The target is a putative Se/S carrier protein-like domain-containing protein from Holophagaceae, possibly just one domain of it: MLLLATYPSTHAALRAEQRLKAAGFAVDLIPVPRQIRSSCGFCLLVETAGTEGPVRDSGPEGLWTVLDPLPGNPRRRYEPHP

The starting binder is a nanobody (VHH): QVQLVESGGGLVQAGGSLRLSCAASGISVSNSKMAWYRQDPGKQRALVARISSDGTAAYDDSVKGRFTISRDNAKNTVHLQMNSLKPEDTAVYYCNAIPLFSDYSYWGQGTQVTVSS

A model of the two together, with the target as the first chain:
């Protein structure tokens, strides 16, 4: 499952990236998509194997489920993640 | 405009090797995160291997030490070297591309890998 995590600052996002990578998660730092409101311009894209605890412990402001694009538009879609 | 074409799948005996290729057009692999995913019937696609634009690779635990992801920027291709194949590696394998600083995601059509006992 692919999650997008937003953070209160770029520094917080960078620190979370380091910690999640060290814990064995596939993590990428990307610009916050236009569809998502965030305190800073970068967020994390995290592949989980159904274990969300470390992502929640990394201090995100928001979590989003990443959905595949609709046909004809390569832009990913996002839904709030409980 | 963007196209990812996988090749190199097929039938192989357990313990054998395959090399998957993903030919990209309309995007640059050097400016993208590239990945291989697998899909089992009735399941969501699962990450197998990924390579960042800087060449840093990451692997699912089940394939570490057996699979190697690599990139050829001059040919605009990505490869998955699959060694010591097991029957549980049988799946459809998909190439995925995420251009840097983008919320776009592109997928190939998939290539079947079948590992017999």
């Amino acid at each position: 499952m692919l999650l997008l995590a937003t953070y209160p600052s770029t520094h917080a996002a960078l620190r979370a990236e380091q910690r999640l990578k060290a814990a064995g998660f596939a993590v990428d730092l990307i610009p916050v998509p236009r569809q998502i409101r965030s305190s800073c311009g970068f967020c994390l894209l995290v592949e989980t194997a159904g274990t969300e605890g470390p992502v929640r412990d990394s201090g995100p402001e928001g979590l989003w489920t990443v959905l595949d694009p609709l046909p004809g538009n390569p832009r990913r879609r996002y839904e709030p993640h409980p | 405009q963007v196209q990812l074409v996988e090749s190199g799948g097929g039938l192989v005996q357990a313990g054998g090797s395959l090399r998957l290729s993903c030919a990209a057009s309309g995007i640059s692999v050097s400016n993208s995160k590239m990945a291989w995913y697998r899909q089992d019937p009735g399941k969501q696609r699962a990450l197998v291997a990924r390579i960042s634009s800087d060449g840093t690779a990451a692997y699912d635990d089940s394939v570490k030490g057996r699979f190697t992801i690599s990139r050829d920027n001059a040919k605009n291709t990505v490869h998955l070297q699959m060694n010591s194949l097991k029957p549980e590696d049988t799946a459809v394998y998909y190439c995925n591309a995420i251009p840097l600083f983008s919320d776009y995601s592109y997928w190939g059509q998939g290539t079947q890998v079948t590992v017999s006992s």

Residues are numbered sequentially along each chain, not by an antibody scheme. The site on the target includes strand residues Leu2, Asp28, Ile30, Leu45 and Glu47, a loop from Gly24 to Ala26, and a stretch near the C terminus carrying Asp68, Pro74, Arg75 and Arg76. Every structure and outcome here is predicted by a model and untested at the bench.

Each mutant is made from the template, the best design so far, and compared with it. The starting nanobody has no reliable docked pose.

## Mutant 1: Ala58Val

Ala58Val, in CDR2, gives stronger predicted binding and becomes the template. The nanobody now settles into a pose, with its Val58 against target Ala26. The extra methyl groups probably supply a nonpolar foothold that alanine is too short to provide.

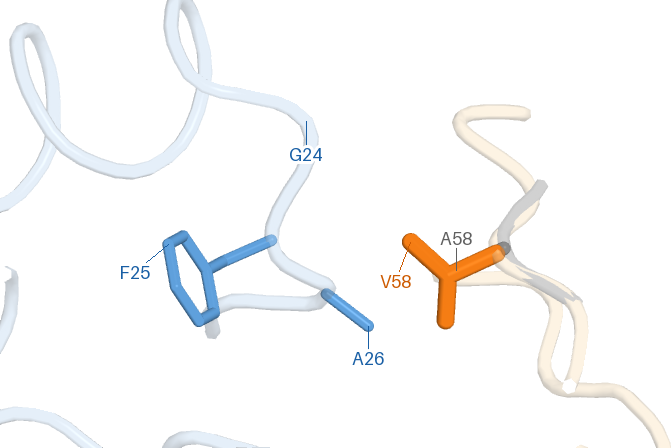
Ala58Val near target Gly24, Phe25 and Ala26, with the old binder laid onto the new pose (old side chain gray, new orange, target blue). Here and below, any dashes link polar atoms that lie close in one sampled model; the discussion ignores those that don't recur across predictions.

## Mutant 2: Asp103Ser

With Asp103Ser in CDR3, predicted affinity is much lower, and the template stays. Binder Asp103 packs and forms a salt bridge with target Arg75, while its backbone hydrogen-bonds to that of target Arg76. With serine there is no dependable pose. Either the lost charge or the shorter reach could be responsible.

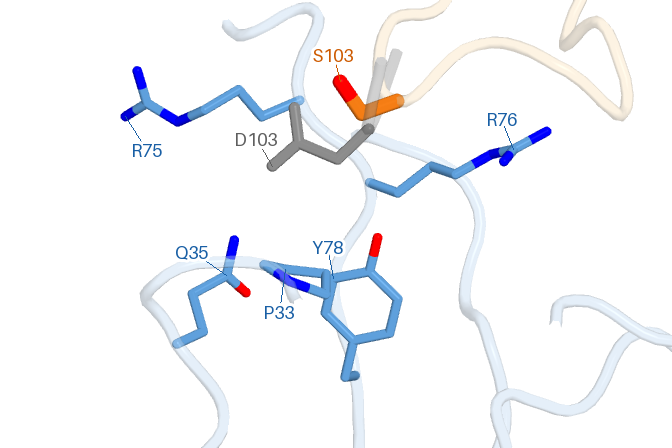
Asp103Ser with target Pro33, Gln35, Arg75, Arg76 and Tyr78.

## Mutant 3: Val58Thr

Val58Thr ranks far lower and is dropped. Threonine has nearly valine's shape but trades a methyl for a hydroxyl, and the pose is lost. That suggests the contact with target Ala26 needs a nonpolar surface as well as bulk.

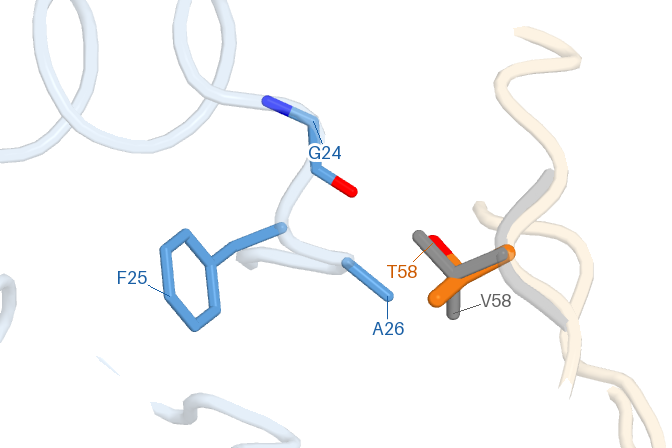
Val58Thr near target Gly24, Phe25 and Ala26, with the mutant laid onto the template's pose.

## Mutant 4: Ser52Thr and Ser102Gln

Ser52Thr in CDR2 and Ser102Gln in CDR3 together leave predicted binding about the same, so neither is kept. Binder Thr52 rests against target Ala26, Val27 and Asp28, which serine only grazes. Binder residue 102 keeps its backbone hydrogen bond to target Arg76, and binder Asp103 gains polar contacts with target Gln35, Arg76 and Tyr78. The added contacts bring no net benefit.

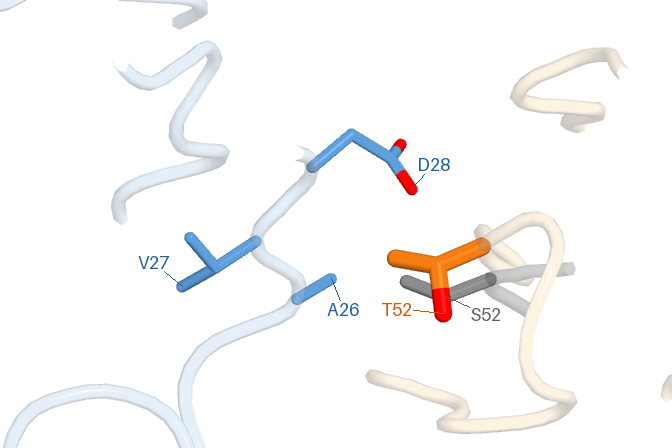
Ser52Thr with target Ala26, Val27 and Asp28.

## Mutant 5: Pro99Ser

Pro99Ser, in CDR3, ranks higher and is the new template. The proline makes no lasting contact, whereas the serine's backbone hydrogen-bonds to target Arg76. Removing the ring frees the backbone and may let the loop seat better. Binder Ser52, Ser53 and Leu100 also gain contacts with target Ala26, Asp28 and Ile30, respectively, though binder Lys33 and Phe101 lose some packing.

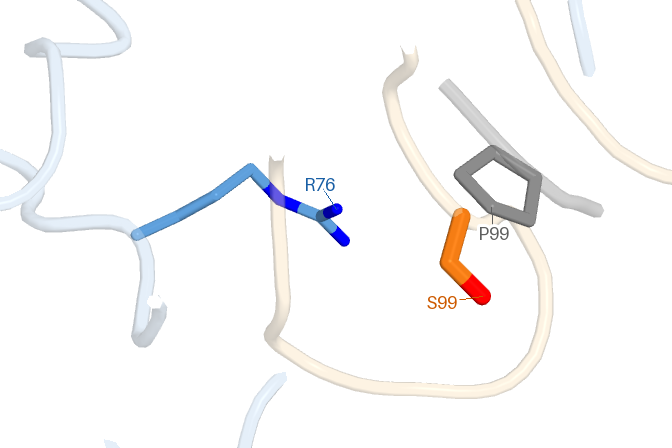
Pro99Ser with target Arg76.

## Mutant 6: Ser105Asp

Predicted binding is much weaker with Ser105Asp in CDR3, and serine stays. The aspartate keeps the packing on target Pro69 and Arg76 and the backbone bond to target Pro74, and turns a hydrogen bond with that arginine into a salt bridge. But it also sits close to target Asp68, which binder Trp107 stops packing against. Repulsion between the acids plausibly outweighs the new ion pair.

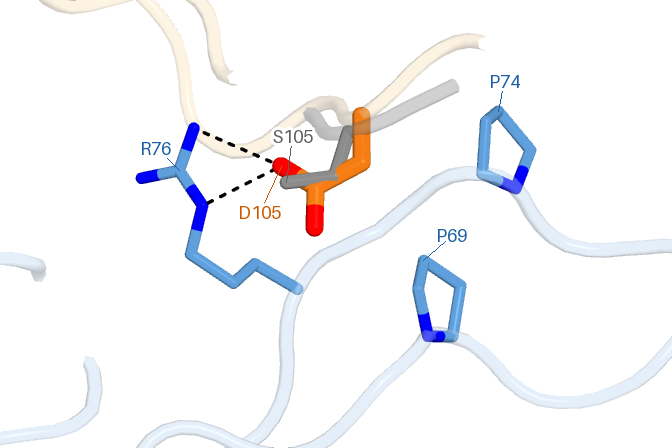
Ser105Asp with target Pro69, Pro74 and Arg76.

## Mutant 7: Asp103Asn

Asp103Asn ranks level with the template and is not adopted. Asparagine gives up packing on target Arg75, keeps the backbone pairing with target Arg76, and packs and hydrogen-bonds with target Tyr78. Since a neutral amide serves where serine does not, reach and hydrogen bonding seem to matter more here than charge.

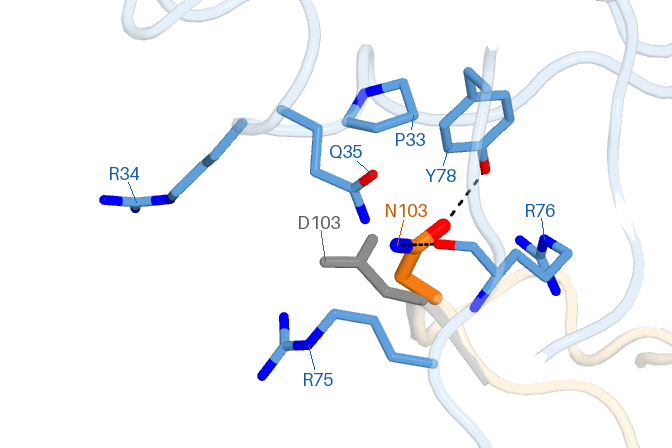
Asp103Asn with target Pro33, Arg34, Gln35, Arg75, Arg76 and Tyr78.

## Mutant 8: Ser52Ala and Val58Met

Combining Ser52Ala and Val58Met barely changes predicted affinity, and the template stands. Binder Ala52 still meets target Ala26, while binder Met58 adds target Phe25 to valine's contacts with target Ala26 and Glu47. Unless the edits offset each other, position 52 can spare its hydroxyl and position 58 accepts a longer nonpolar chain.

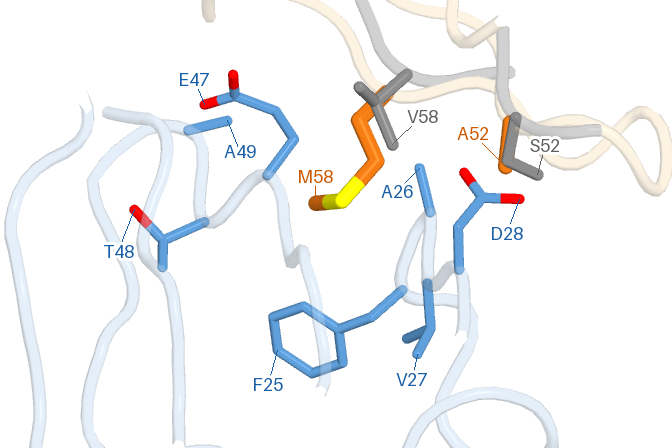
Val58Met and Ser52Ala with target Phe25 to Asp28 and Glu47 to Ala49.

## Mutant 9: Leu100Ile

Leu100Ile, in CDR3, lowers predicted affinity and is set aside. Both isomers lie against target Asp28 and Ile30, and binder Lys33 and Asp103 even gain packing. The contacts do not explain the loss.

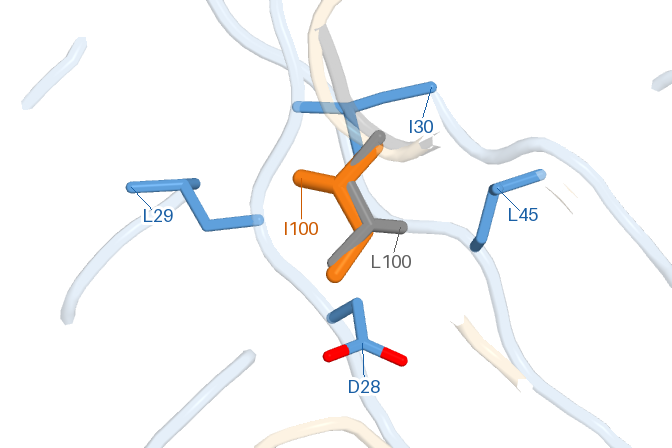
Leu100Ile with target Asp28, Leu29, Ile30 and Leu45.

## Mutant 10: Lys33Leu

Lys33Leu, in CDR1, makes predicted binding much stronger and is carried forward. The lysine has a salt bridge with target Asp28 and a hydrogen bond to the backbone of target Ala26; leucine retains only the packing on target Leu2. Binder Arg50 also gains target Leu2, while binder Ser105 loses contacts with target Pro69 and Arg76. Stripping water from a charged group in this partly hydrophobic spot probably costs more than its bonds repay.

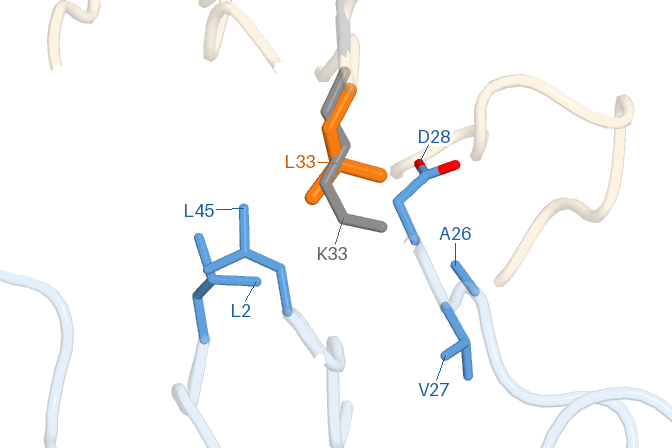
Lys33Leu with target Leu2, Ala26, Val27, Asp28 and Leu45.

## Mutant 11: Tyr59Phe

Tyr59Phe, in CDR2, has little effect on predicted binding, so tyrosine remains. Either ring only brushes target Ala49, and the hydroxyl appears to contribute little at this edge of the interface.

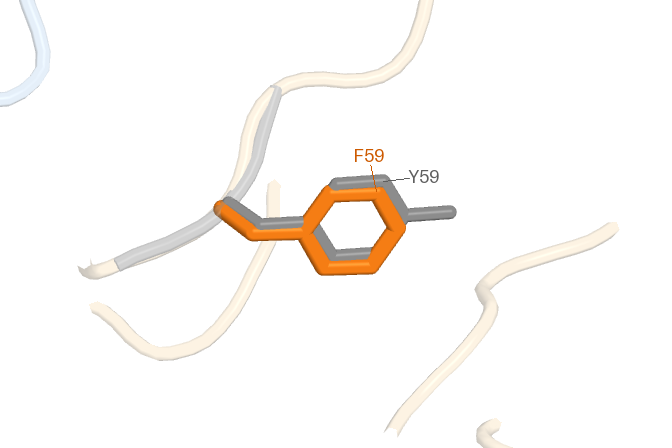
Tyr59Phe, with no target residue near enough to draw.

## Mutant 12: Leu33His

Leu33His ranks lower, and leucine is retained. Histidine leaves target Leu2, packs against target Ala26, Asp28 and Leu45, and hydrogen-bonds to that aspartate. Like lysine, it satisfies a polar partner yet trails leucine, which supports a preference for an aliphatic side chain.

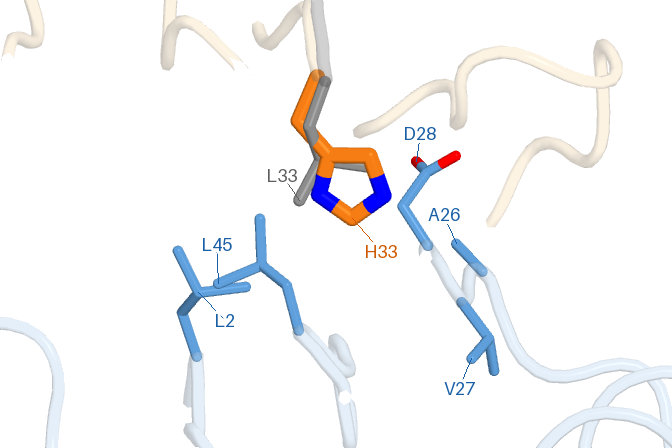
Leu33His with target Leu2, Ala26, Val27, Asp28 and Leu45.

## Mutant 13: Ser102Asp

Predicted affinity is essentially unchanged by Ser102Asp, which is not kept. Binder residue 102 bonds to target Arg76 through its backbone, as it does with serine or glutamine, so the side chain probably matters little.

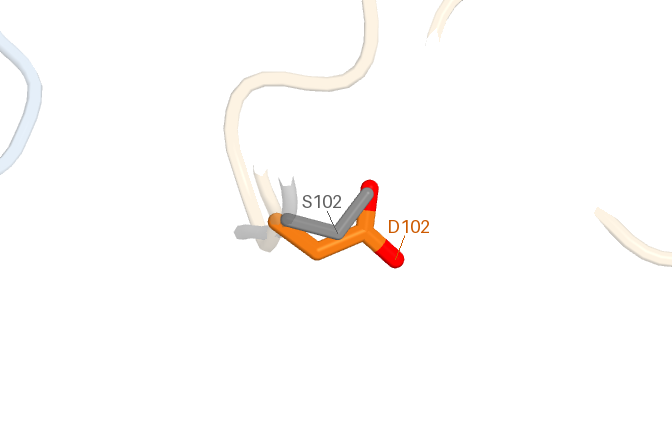
Ser102Asp, with no target residue within drawing range.

## Mutant 14: Tyr59Phe and Leu100Glu

Tyr59Phe with Leu100Glu gives far weaker predicted binding, and both are discarded. No reliable pose survives. Tyr59Phe alone is neutral on this same template, which points to the glutamate. It puts a negative charge where leucine lies against target Asp28 and Ile30, likely repelling the first and packing poorly with the second.

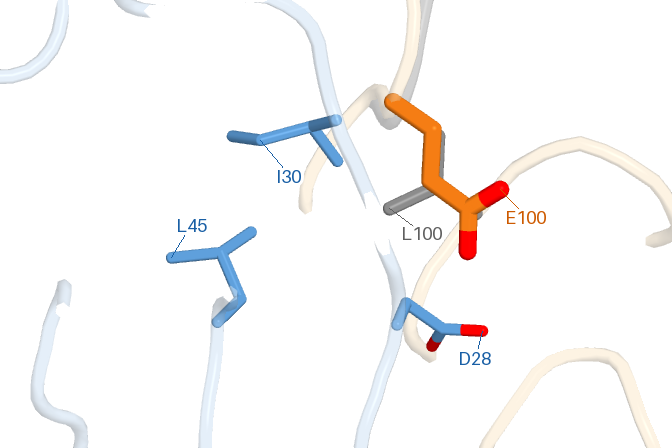
Leu100Glu with target Asp28, Ile30 and Leu45.

## Mutant 15: Ile98Gln and Tyr104Glu

The CDR3 pair Ile98Gln and Tyr104Glu raises predicted affinity, and both enter the template. Binder Gln98 keeps isoleucine's packing on target Leu2 but hydrogen-bonds to target Arg76 instead of simply leaning on it. Binder Glu104 loses tyrosine's contact with target Arg75, retaining the packing on target Pro74 and the backbone bond to target Arg76.

Contacts shift elsewhere too: binder Phe101 and Asp103 gain target Pro31 and Pro33, while binder Leu33 leaves target Leu2. Both new side chains may suit the arginine-rich neighborhood, but their contributions cannot be separated here.

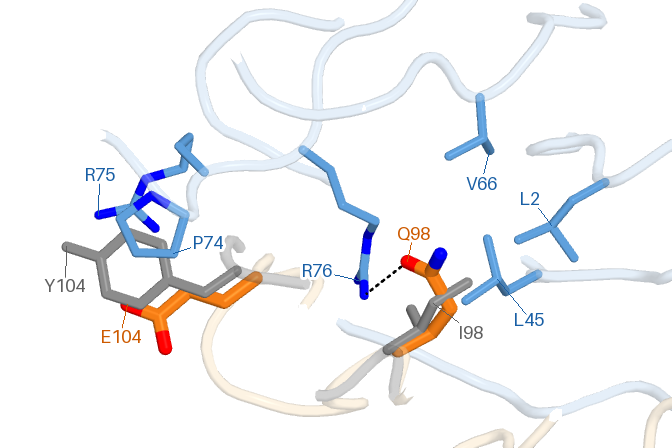
Ile98Gln and Tyr104Glu with target Leu2, Leu45, Val66, Pro74, Arg75 and Arg76.

## Mutant 16: Tyr106Leu

Tyr106Leu, in CDR3, ranks much lower, so the tyrosine stays. Its ring lies against target Pro74, whereas leucine finds no steady partner and the pose shifts. Binder Tyr37 picks up target Asp68 and Pro69, but binder Leu47 and Arg50 lose packing on target Glu47, and binder Ser52 leaves target Ala26. Aromatic rings pack well on proline, and this one may hold the nanobody's orientation.

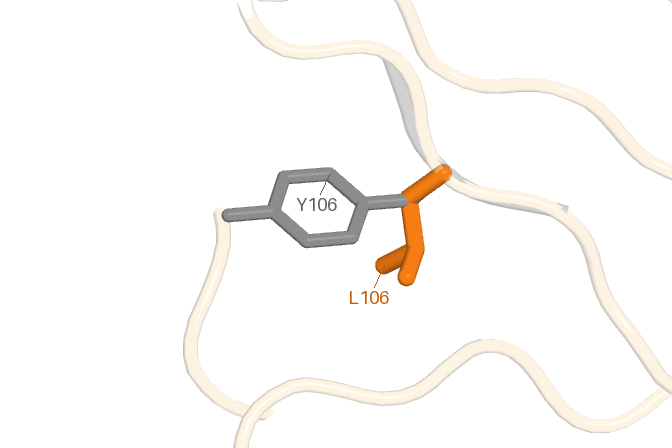
Tyr106Leu, with the old binder laid onto the new pose and no target residue close enough to draw.

## Mutant 17: Leu100Val

With Leu100Val, predicted binding holds about steady, and the template is unchanged. Valine still reaches target Asp28 and Ile30. It branches at the beta carbon just as isoleucine does, so branching alone cannot account for isoleucine's poorer showing on an earlier template.

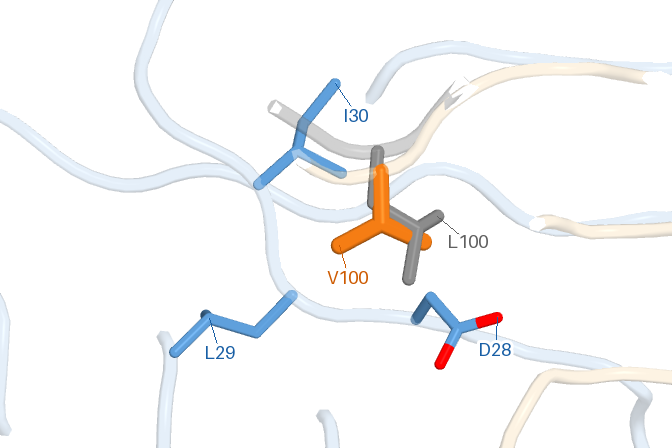
Leu100Val with target Asp28, Leu29 and Ile30.

## Mutant 18: Gln98Met

Gln98Met weakens predicted binding and is not taken up. Methionine packs against target Leu2, Leu45 and Arg76 but cannot replace glutamine's hydrogen bond to the arginine, and binder Val58 and Phe101 lose contacts with target Ala49 and Pro31. The amide thus seems worth more than extra packing, although this leaves the contribution of binder Glu104 unknown.

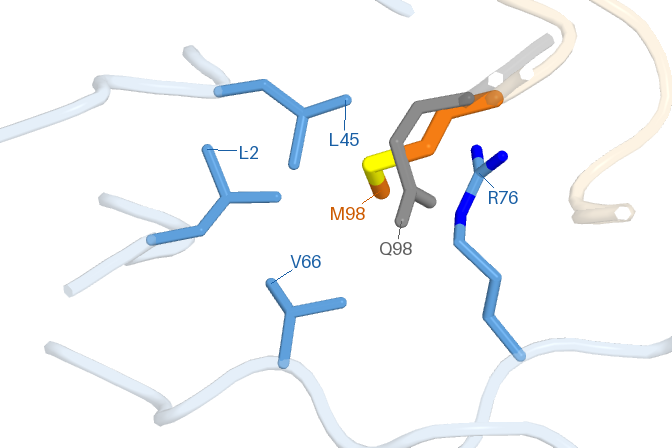
Gln98Met with target Leu2, Leu45, Val66 and Arg76.

## What the target wants

The best design is mutant 15, which carries Lys33Leu, Ala58Val, Ile98Gln, Pro99Ser and Tyr104Glu. It ranks far higher than the start and has a confidently predicted interface.

Its sequence is: QVQLVESGGGLVQAGGSLRLSCAASGISVSNSLMAWYRQDPGKQRALVARISSDGTAVYDDSVKGRFTISRDNAKNTVHLQMNSLKPEDTAVYYCNAQSLFSDESYWGQGTQVTVSS

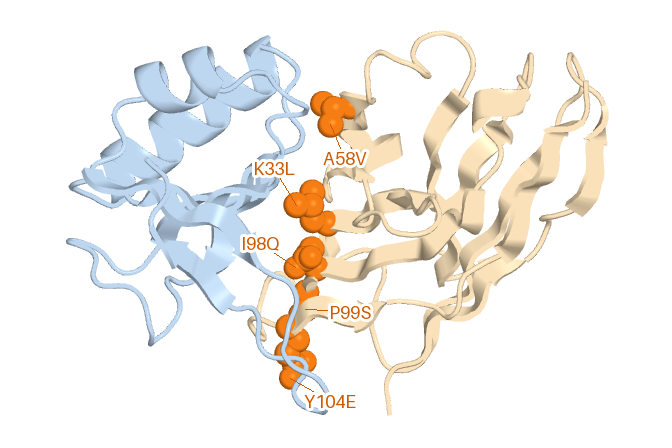
The final complex, target pale blue and binder pale orange, with side chains that differ from the start as orange spheres.

The predictions favor nonpolar side chains over the target's strands and the Ala26 loop: leucine at binder position 33, finally resting on target Leu45; valine, or perhaps methionine, at 58; and leucine or valine at 100, against target Asp28 and Ile30. Modelled salt bridges join binder Arg45, Arg50 and Asp54 to target Asp68, Glu47 and Lys21, respectively, though no edit probes them.

Around target Arg76, the predictions favor a CDR3 that hydrogen-bonds extensively, largely through its backbone. That means glutamine at binder position 98, serine rather than proline at 99, aspartate or asparagine at 103, and serine at 105, with Tyr106 lying on target Pro74. Binder positions 52, 59 and 102 look tolerant of the changes tried.

They disfavor lysine or histidine at binder position 33, alanine or threonine at 58, isoleucine at 100, serine at 103 and leucine at 106. Acids at binder positions 100 and 105, beside target Asp28 and Asp68, are also best avoided, even when a new salt bridge comes with one.